The target is a ferroxidase from Mesangiospermae.

Target sequence: PLPFIAASPKTDSQGLIMPEDKFHKLADDTIHDLLEKLEEYGDSQQMDGFDIDYGNQVLTLRLGDLGTYVVNKQTPNRQIWLSSPVSGPARFDWDAATDSWVYRRTGVNLMRLLEKEIGELCGTPVDLS

Starting binder sequence: MSRRLRFMVRMNFRRLLRLSDEEARGRIEDYRDFAEDMKGNDSPTVQEAVLALKLAIELYLND

The predicted pose of the binder on its target:
Amino acid sequence: PLPFIAASPKTDSQGLIMPEDKFHKLADDTIHDLLEKLEEYGDSQQMDGFDIDYGNQVLTLRLGDLGTYVVNKQTPNRQIWLSSPVSGPARFDWDAATDSWVYRRTGVNLMRLLEKEIGELCGTPVDLS
Amino acid sequence: MSRRLRFMVRMNFRRLLRLSDEEARGRIEDYRDFAEDMKGNDSPTVQEAVLALKLAIELYLND
């Protein structure tokens, strides 16, 4: 007997619960895009301690002594969760109006946040668009 | 403690210190929720990130 809990994080911008298959497609497309672009970025900069990996629905990016990003697919909530060494944990929901993952507290786009923070940490712009 | 871990602990601790008590409590709950979600993850890299959050909470609460 669980308490009554509204499950509003599972709904899309139209108030409907996103089908699991749709969530996986959107999240996997995002994560695979991140992997490709961040691997290219790391290769181009030849950065010591740069390490990116994806497994079990979790992407990790180590930036040497500058910290570690963790990007997690959270299927039950239909969210991407981020732990950033700069801005801390944040939960991102899919926003169909903008075709992007958005942090509800601030309105920030996931890819923009990562571009800004990684570029500043590493000292060279990264293009994640 | 590695330099990466020290950096992450320091950043999270300073973030909590910049907040009001009420705001910091809310962020601590976010830290704990993330740590709980990652509890079964076998990646040492993930567990180091989780440890940084837990240590920052300890520093904040004992400050």

All structures and changes in binding described here are computational predictions, and none has been checked by experiment.

The mutant bearing A49S, in binder helix 3, is predicted to engage the target about as tightly as the starting design, which remains the current lead. A49 only grazes target V70, and serine stays at the margin of target T68 and V70. The added hydroxyl appears to find no useful partner.

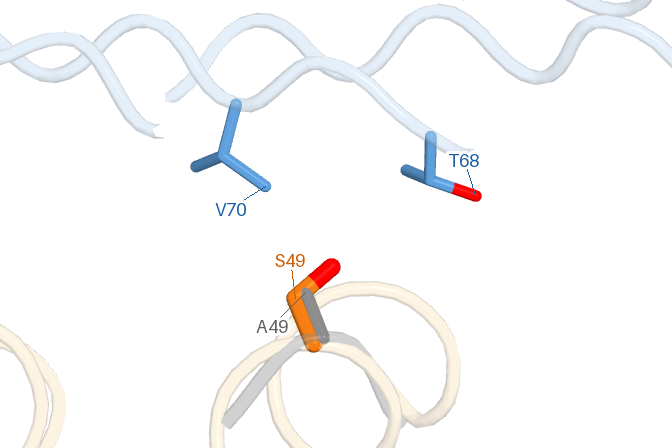
Binder substitution A49S beside target T68 and V70, with the old side chain in gray, the new one in orange and target residues in blue. Only one of the repeated predictions is pictured each time, with dashes for its possible hydrogen bonds; the text goes by what most predictions agree on, which may be fewer bonds.

With V46F in binder helix 3, the modelled complex appears far less stable than that of the current lead. Valine lightly brushes target V58, T60 and V70. A rigid phenyl ring may fit poorly against these strands, although the mutant cannot be placed reliably enough to tell.

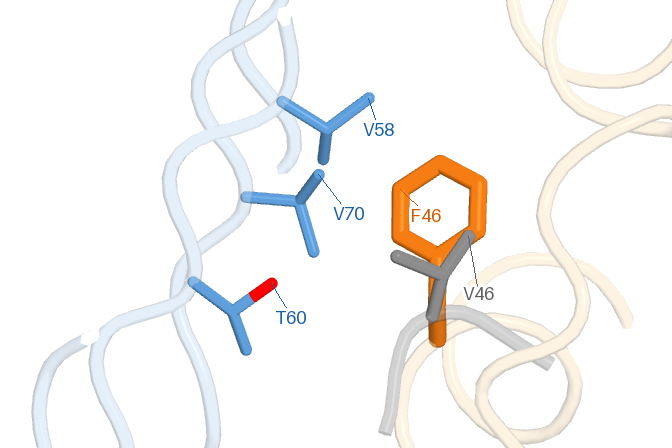
Binder substitution V46F with target V58, T60 and V70.

The binding prediction for Y31N, in binder helix 2, is a loss. The tyrosine rests against target P89, and aromatic rings generally pair well with proline. The mutant's pose is uncertain, but a short, polar asparagine probably cannot supply the same packing.

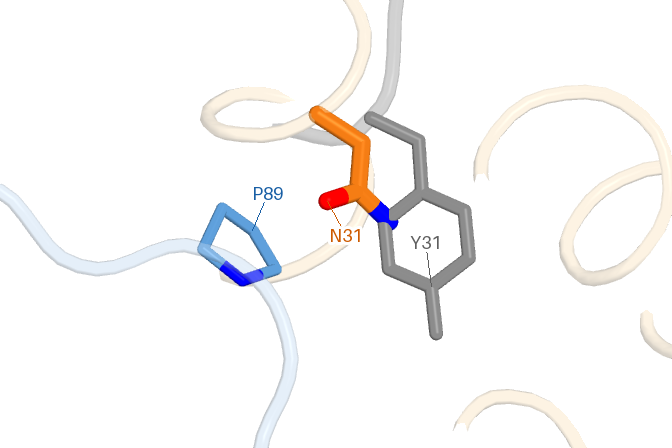
Binder substitution Y31N with target P89.

The complex formed by the N41M mutant is expected to be looser than that of the current lead. N41 lies in a binder loop and has only glancing contact with target V58. That contact does not explain the loss, and the mutant has no dependable bound model.

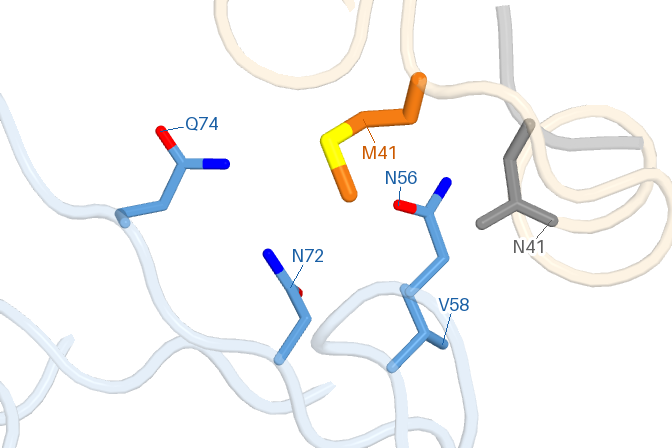
Binder substitution N41M with target N56, V58, N72 and Q74.

D33I, in binder helix 2, is flagged for a predicted loss of affinity. The aspartate forms a salt bridge with target R91. Where isoleucine would sit is unclear, but it cannot pair with that positive charge, which plausibly accounts for the decline.

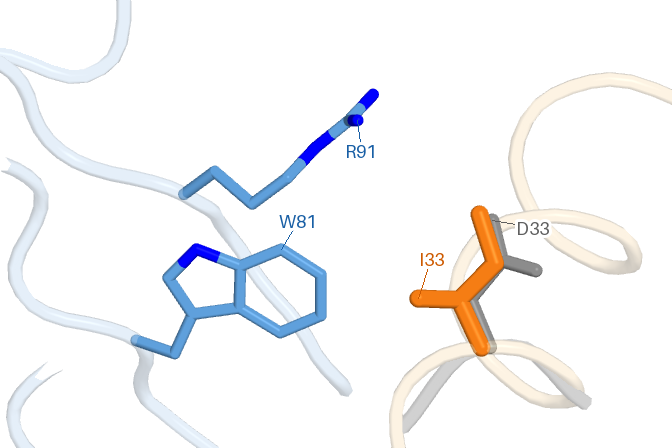
Binder substitution D33I with target W81 and R91.

The R4H mutant, altered in binder helix 1, is expected to lose affinity. Although close to the like charge of target R62, the arginine hydrogen-bonds to the backbone of target G64 and lies against target D65 and G67. Histidine may be too short to do the same, though its placement is unresolved.

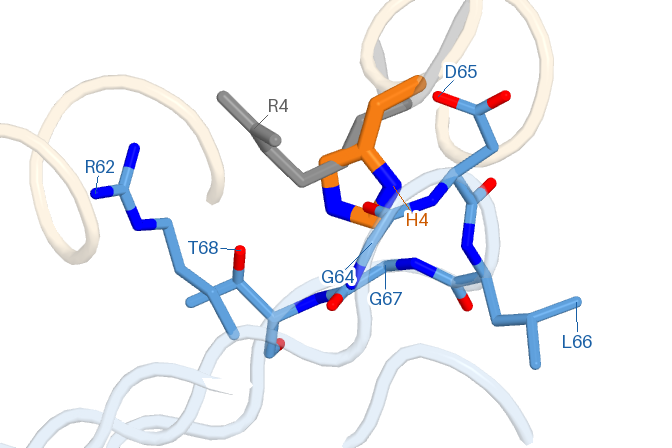
The R4H mutant laid onto the earlier design's pose, with target R62, G64, D65 and G67.

The binder bearing F34R, in helix 2, is predicted to engage the target far less tightly than the current lead does. F34 occupies a largely nonpolar patch formed by target V70, W81, S83 and P89. No reliable pose emerges for arginine, but exchanging an aromatic ring for a charge in such a site is probably costly.

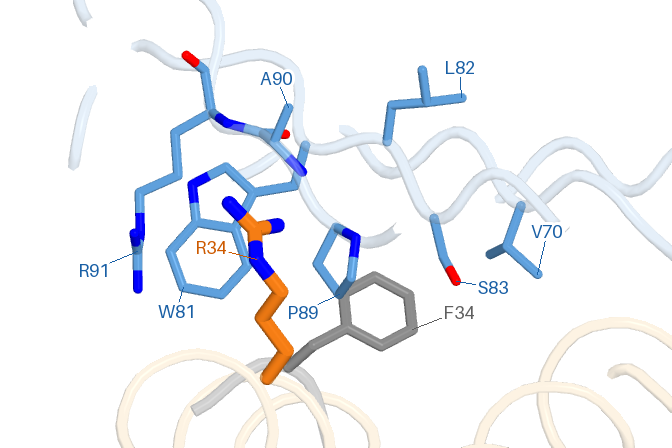
The F34R mutant laid onto the earlier design's pose, with target V70, W81, S83 and P89.

With R15H in binder helix 1, the modelled complex appears far more stable, and this mutant becomes the current lead. Both side chains lie against target S87, but the backbone hydrogen bond moves from target V86 to S87. Elsewhere, binder F7 gains packing with target V86 and L121, and binder M11 with target V86, while binder M38 loses target V58. The more compact histidine may let helix 1 settle better against this target loop.

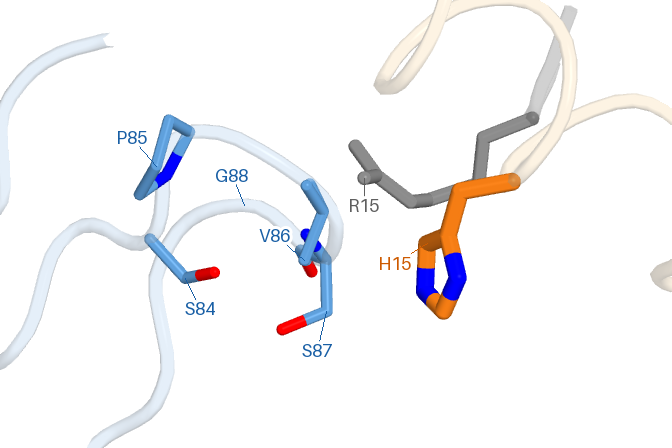
Binder substitution R15H with the target loop from S84 to G88.

The binding prediction for M8F, in binder helix 1, is a large loss. Methionine fits against target G67, T68 and P85. Its flexible chain may follow this surface in a way that a bulky ring cannot, although the mutant's geometry is uncertain.

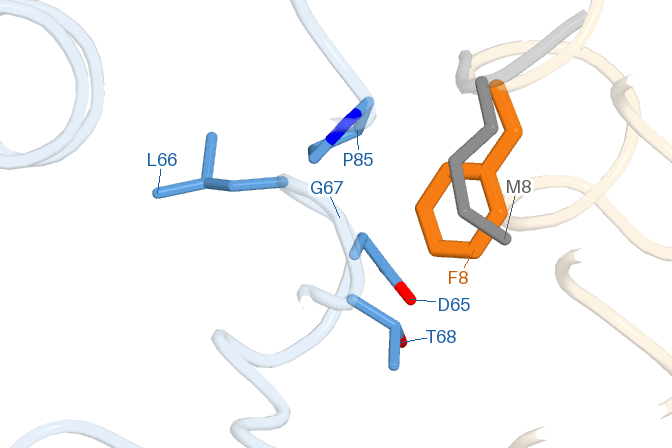
Binder substitution M8F with target G67, T68 and P85.

The complex formed by the M11V mutant is expected to be much looser than that of the current lead. M11, in binder helix 1, packs against target V86, a contact that appeared with R15H. The mutant has no trustworthy pose, but valine is shorter and less suited to a helix, and either property could contribute.

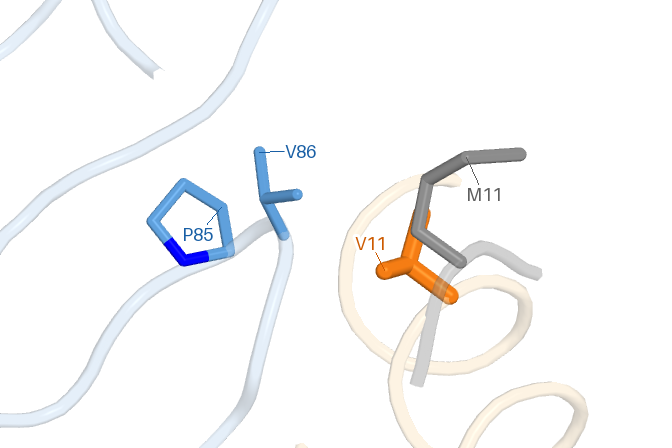
Binder substitution M11V with target P85 and V86.

R4Y is flagged for a large predicted loss of affinity. In the current lead, binder R4 still lies along target D65 and G67, near target R62. Tyrosine cannot be positioned with confidence; the loss may reflect removal of a flexible, positive side chain beside the acidic target D65.

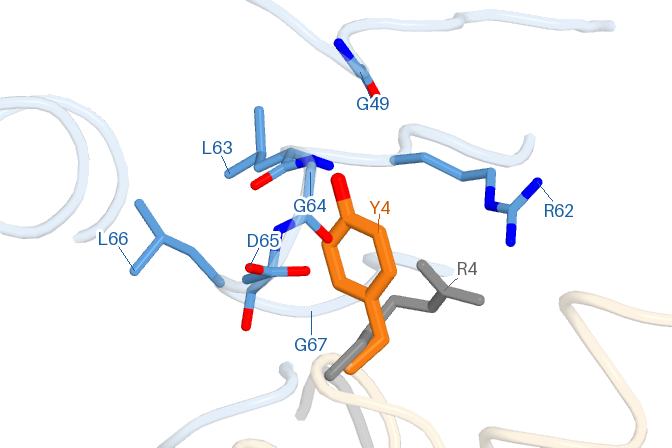
The R4Y mutant laid onto the earlier design's pose, with target R62, D65 and G67.

The R4M mutant is expected to lose much of the current lead's affinity. Methionine keeps the contacts with target D65 and G67 and packs against target R62 without charge repulsion. Binder T45 gains a hydrogen bond to target R62, while binder F7 loses target V86. These contacts do not readily explain so large a drop. Together with R4H and R4Y, the result suggests that arginine's combination of reach and charge matters here.

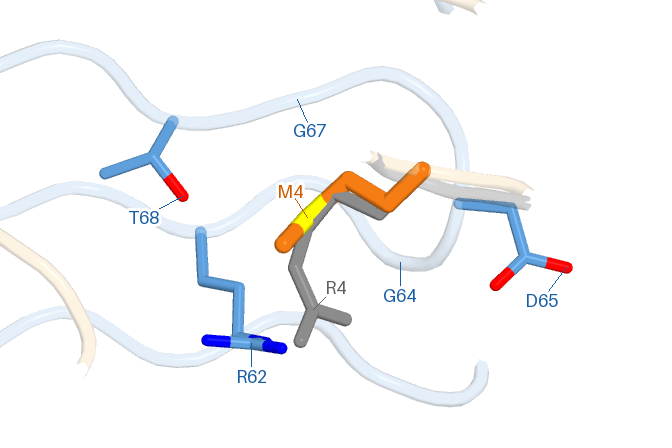
Binder substitution R4M with target R62, D65 and G67.

The binder bearing V46W is predicted to engage the target less tightly than the current lead does. Whereas valine skims target V58 and T60, tryptophan meets target N72, W81, L82, S83 and P89 in a shifted pose. Binder N12 gains a hydrogen bond to the backbone of target V86, and binder D30 gains a salt bridge to target R91 and a hydrogen bond to target Y103. However, binder R3 loses its packing and salt bridge with target D65. As with V46F, a large ring seems incompatible with the original fit, and the new contacts apparently do not compensate.

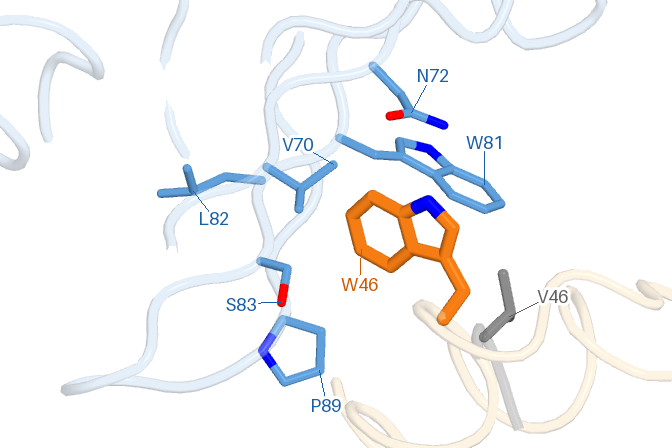
Binder substitution V46W, with the old binder laid onto the new pose, beside target N72, W81, L82, S83 and P89.

With T45Y in binder helix 3, the modelled complex appears more stable, and the substitution joins R15H in the current lead. Threonine touches target T60, R62 and T68, whereas tyrosine concentrates on R62, both packing against it and hydrogen-bonding to it. Binder V46 now packs against target V70 and binder R4 is no longer close to target R62, although binder M8 loses target T68. The gain may come from giving the target arginine an aromatic, polar partner while easing charge repulsion.

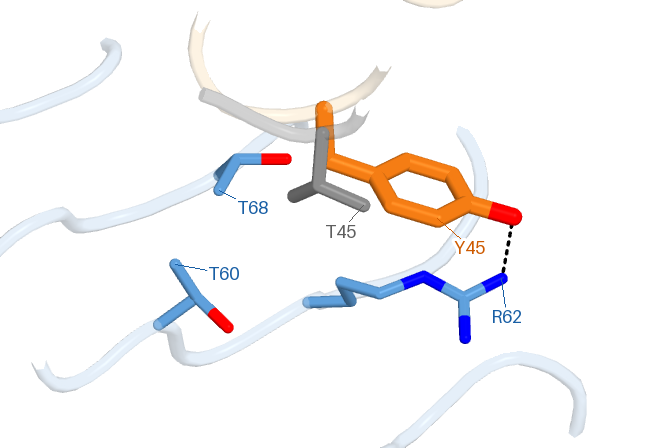
Binder substitution T45Y with target T60, R62 and T68.

The binding prediction for R27F, in binder helix 2, is a large gain, and this mutant becomes the current lead. Arginine hydrogen-bonds to target Y103 and to the backbone of target S87 and P89, but it also presses against the positively charged target R105. Phenylalanine instead lies over target G88 and P89. Binder N12 gains a hydrogen bond to the backbone of target S84, and binder D30 now touches target P89 and hydrogen-bonds to target Y103. Meanwhile, binder Y31 loses target G88 and P89, and binder F34 loses target W81. Removing the repulsion and covering the loop with a flat ring probably outweigh the lost interactions.

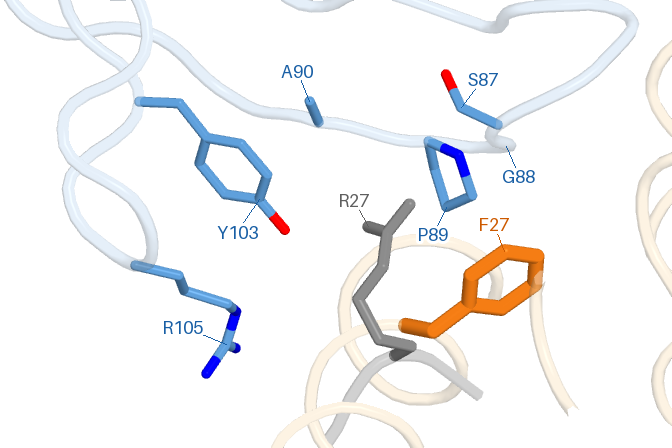
Binder substitution R27F with target S87, G88, P89, Y103 and R105.

The complex formed by the F7W mutant is expected to be about as tight as that of the current lead, which is retained. In binder helix 1, phenylalanine contacts target L66, V86 and L121. Tryptophan keeps only L66 but adds a hydrogen bond to its backbone, and binder R3 loses its packing with target D65. The new bond may roughly offset the reduced packing.

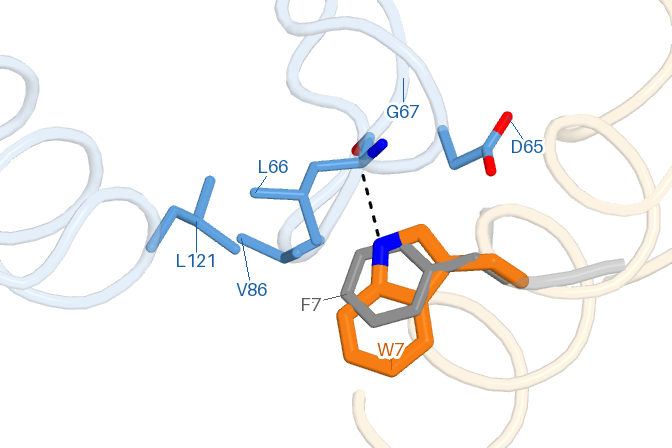
Binder substitution F7W with target D65, L66, V86 and L121.

E29A, in binder helix 2, is flagged as making little difference to predicted affinity and is not carried forward. The glutamate forms a salt bridge with target R105, whereas alanine merely brushes target R91. The bridge may be dispensable because binder D30 also pairs with target R105.

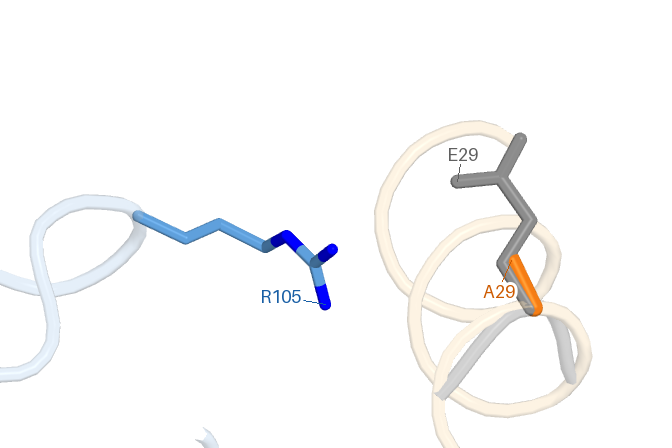
Binder substitution E29A with target R105.

The best design overall combines R15H, R27F and T45Y. It is predicted to bind far better than the starting design, and its interface is modelled with confidence.

Final binder sequence: MSRRLRFMVRMNFRHLLRLSDEEARGFIEDYRDFAEDMKGNDSPYVQEAVLALKLAIELYLND

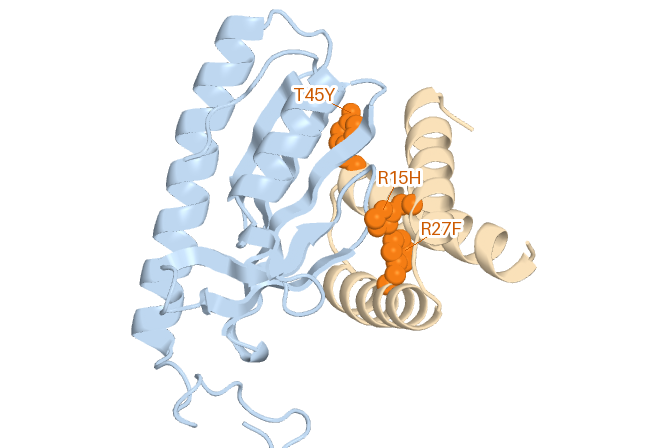
The whole final complex, with the target in pale blue, the binder in pale orange and the side chains that differ from the start as orange spheres.

The predictions favor a binder that fits closely around the target loop from S84 to P89. The largest gains come from histidine at binder position 15, bonded to the backbone of target S87, and phenylalanine at position 27, laid over target G88 and P89. Binder N12 adds hydrogen bonds to the same loop's backbone, and flexible methionines are preferred at binder positions 8 and 11. Either phenylalanine or tryptophan serves at binder position 7.

On the target's strands, the models favor binder F34 against target V70 and S83, binder Y45 against target R62, and an acidic residue at binder position 33 opposite target R91. Binder D30 and D37 supply further polar contacts, though neither is varied, while the charge at binder position 29 appears optional. Arginine is preferred to every alternative tried at binder position 4, beside target D65.

The predictions argue against arginine at binder positions 27 and 34, large rings at positions 8 and 46, and a short, branched side chain at position 11. They also disfavor Y31N and N41M, both assessed only in the starting binder.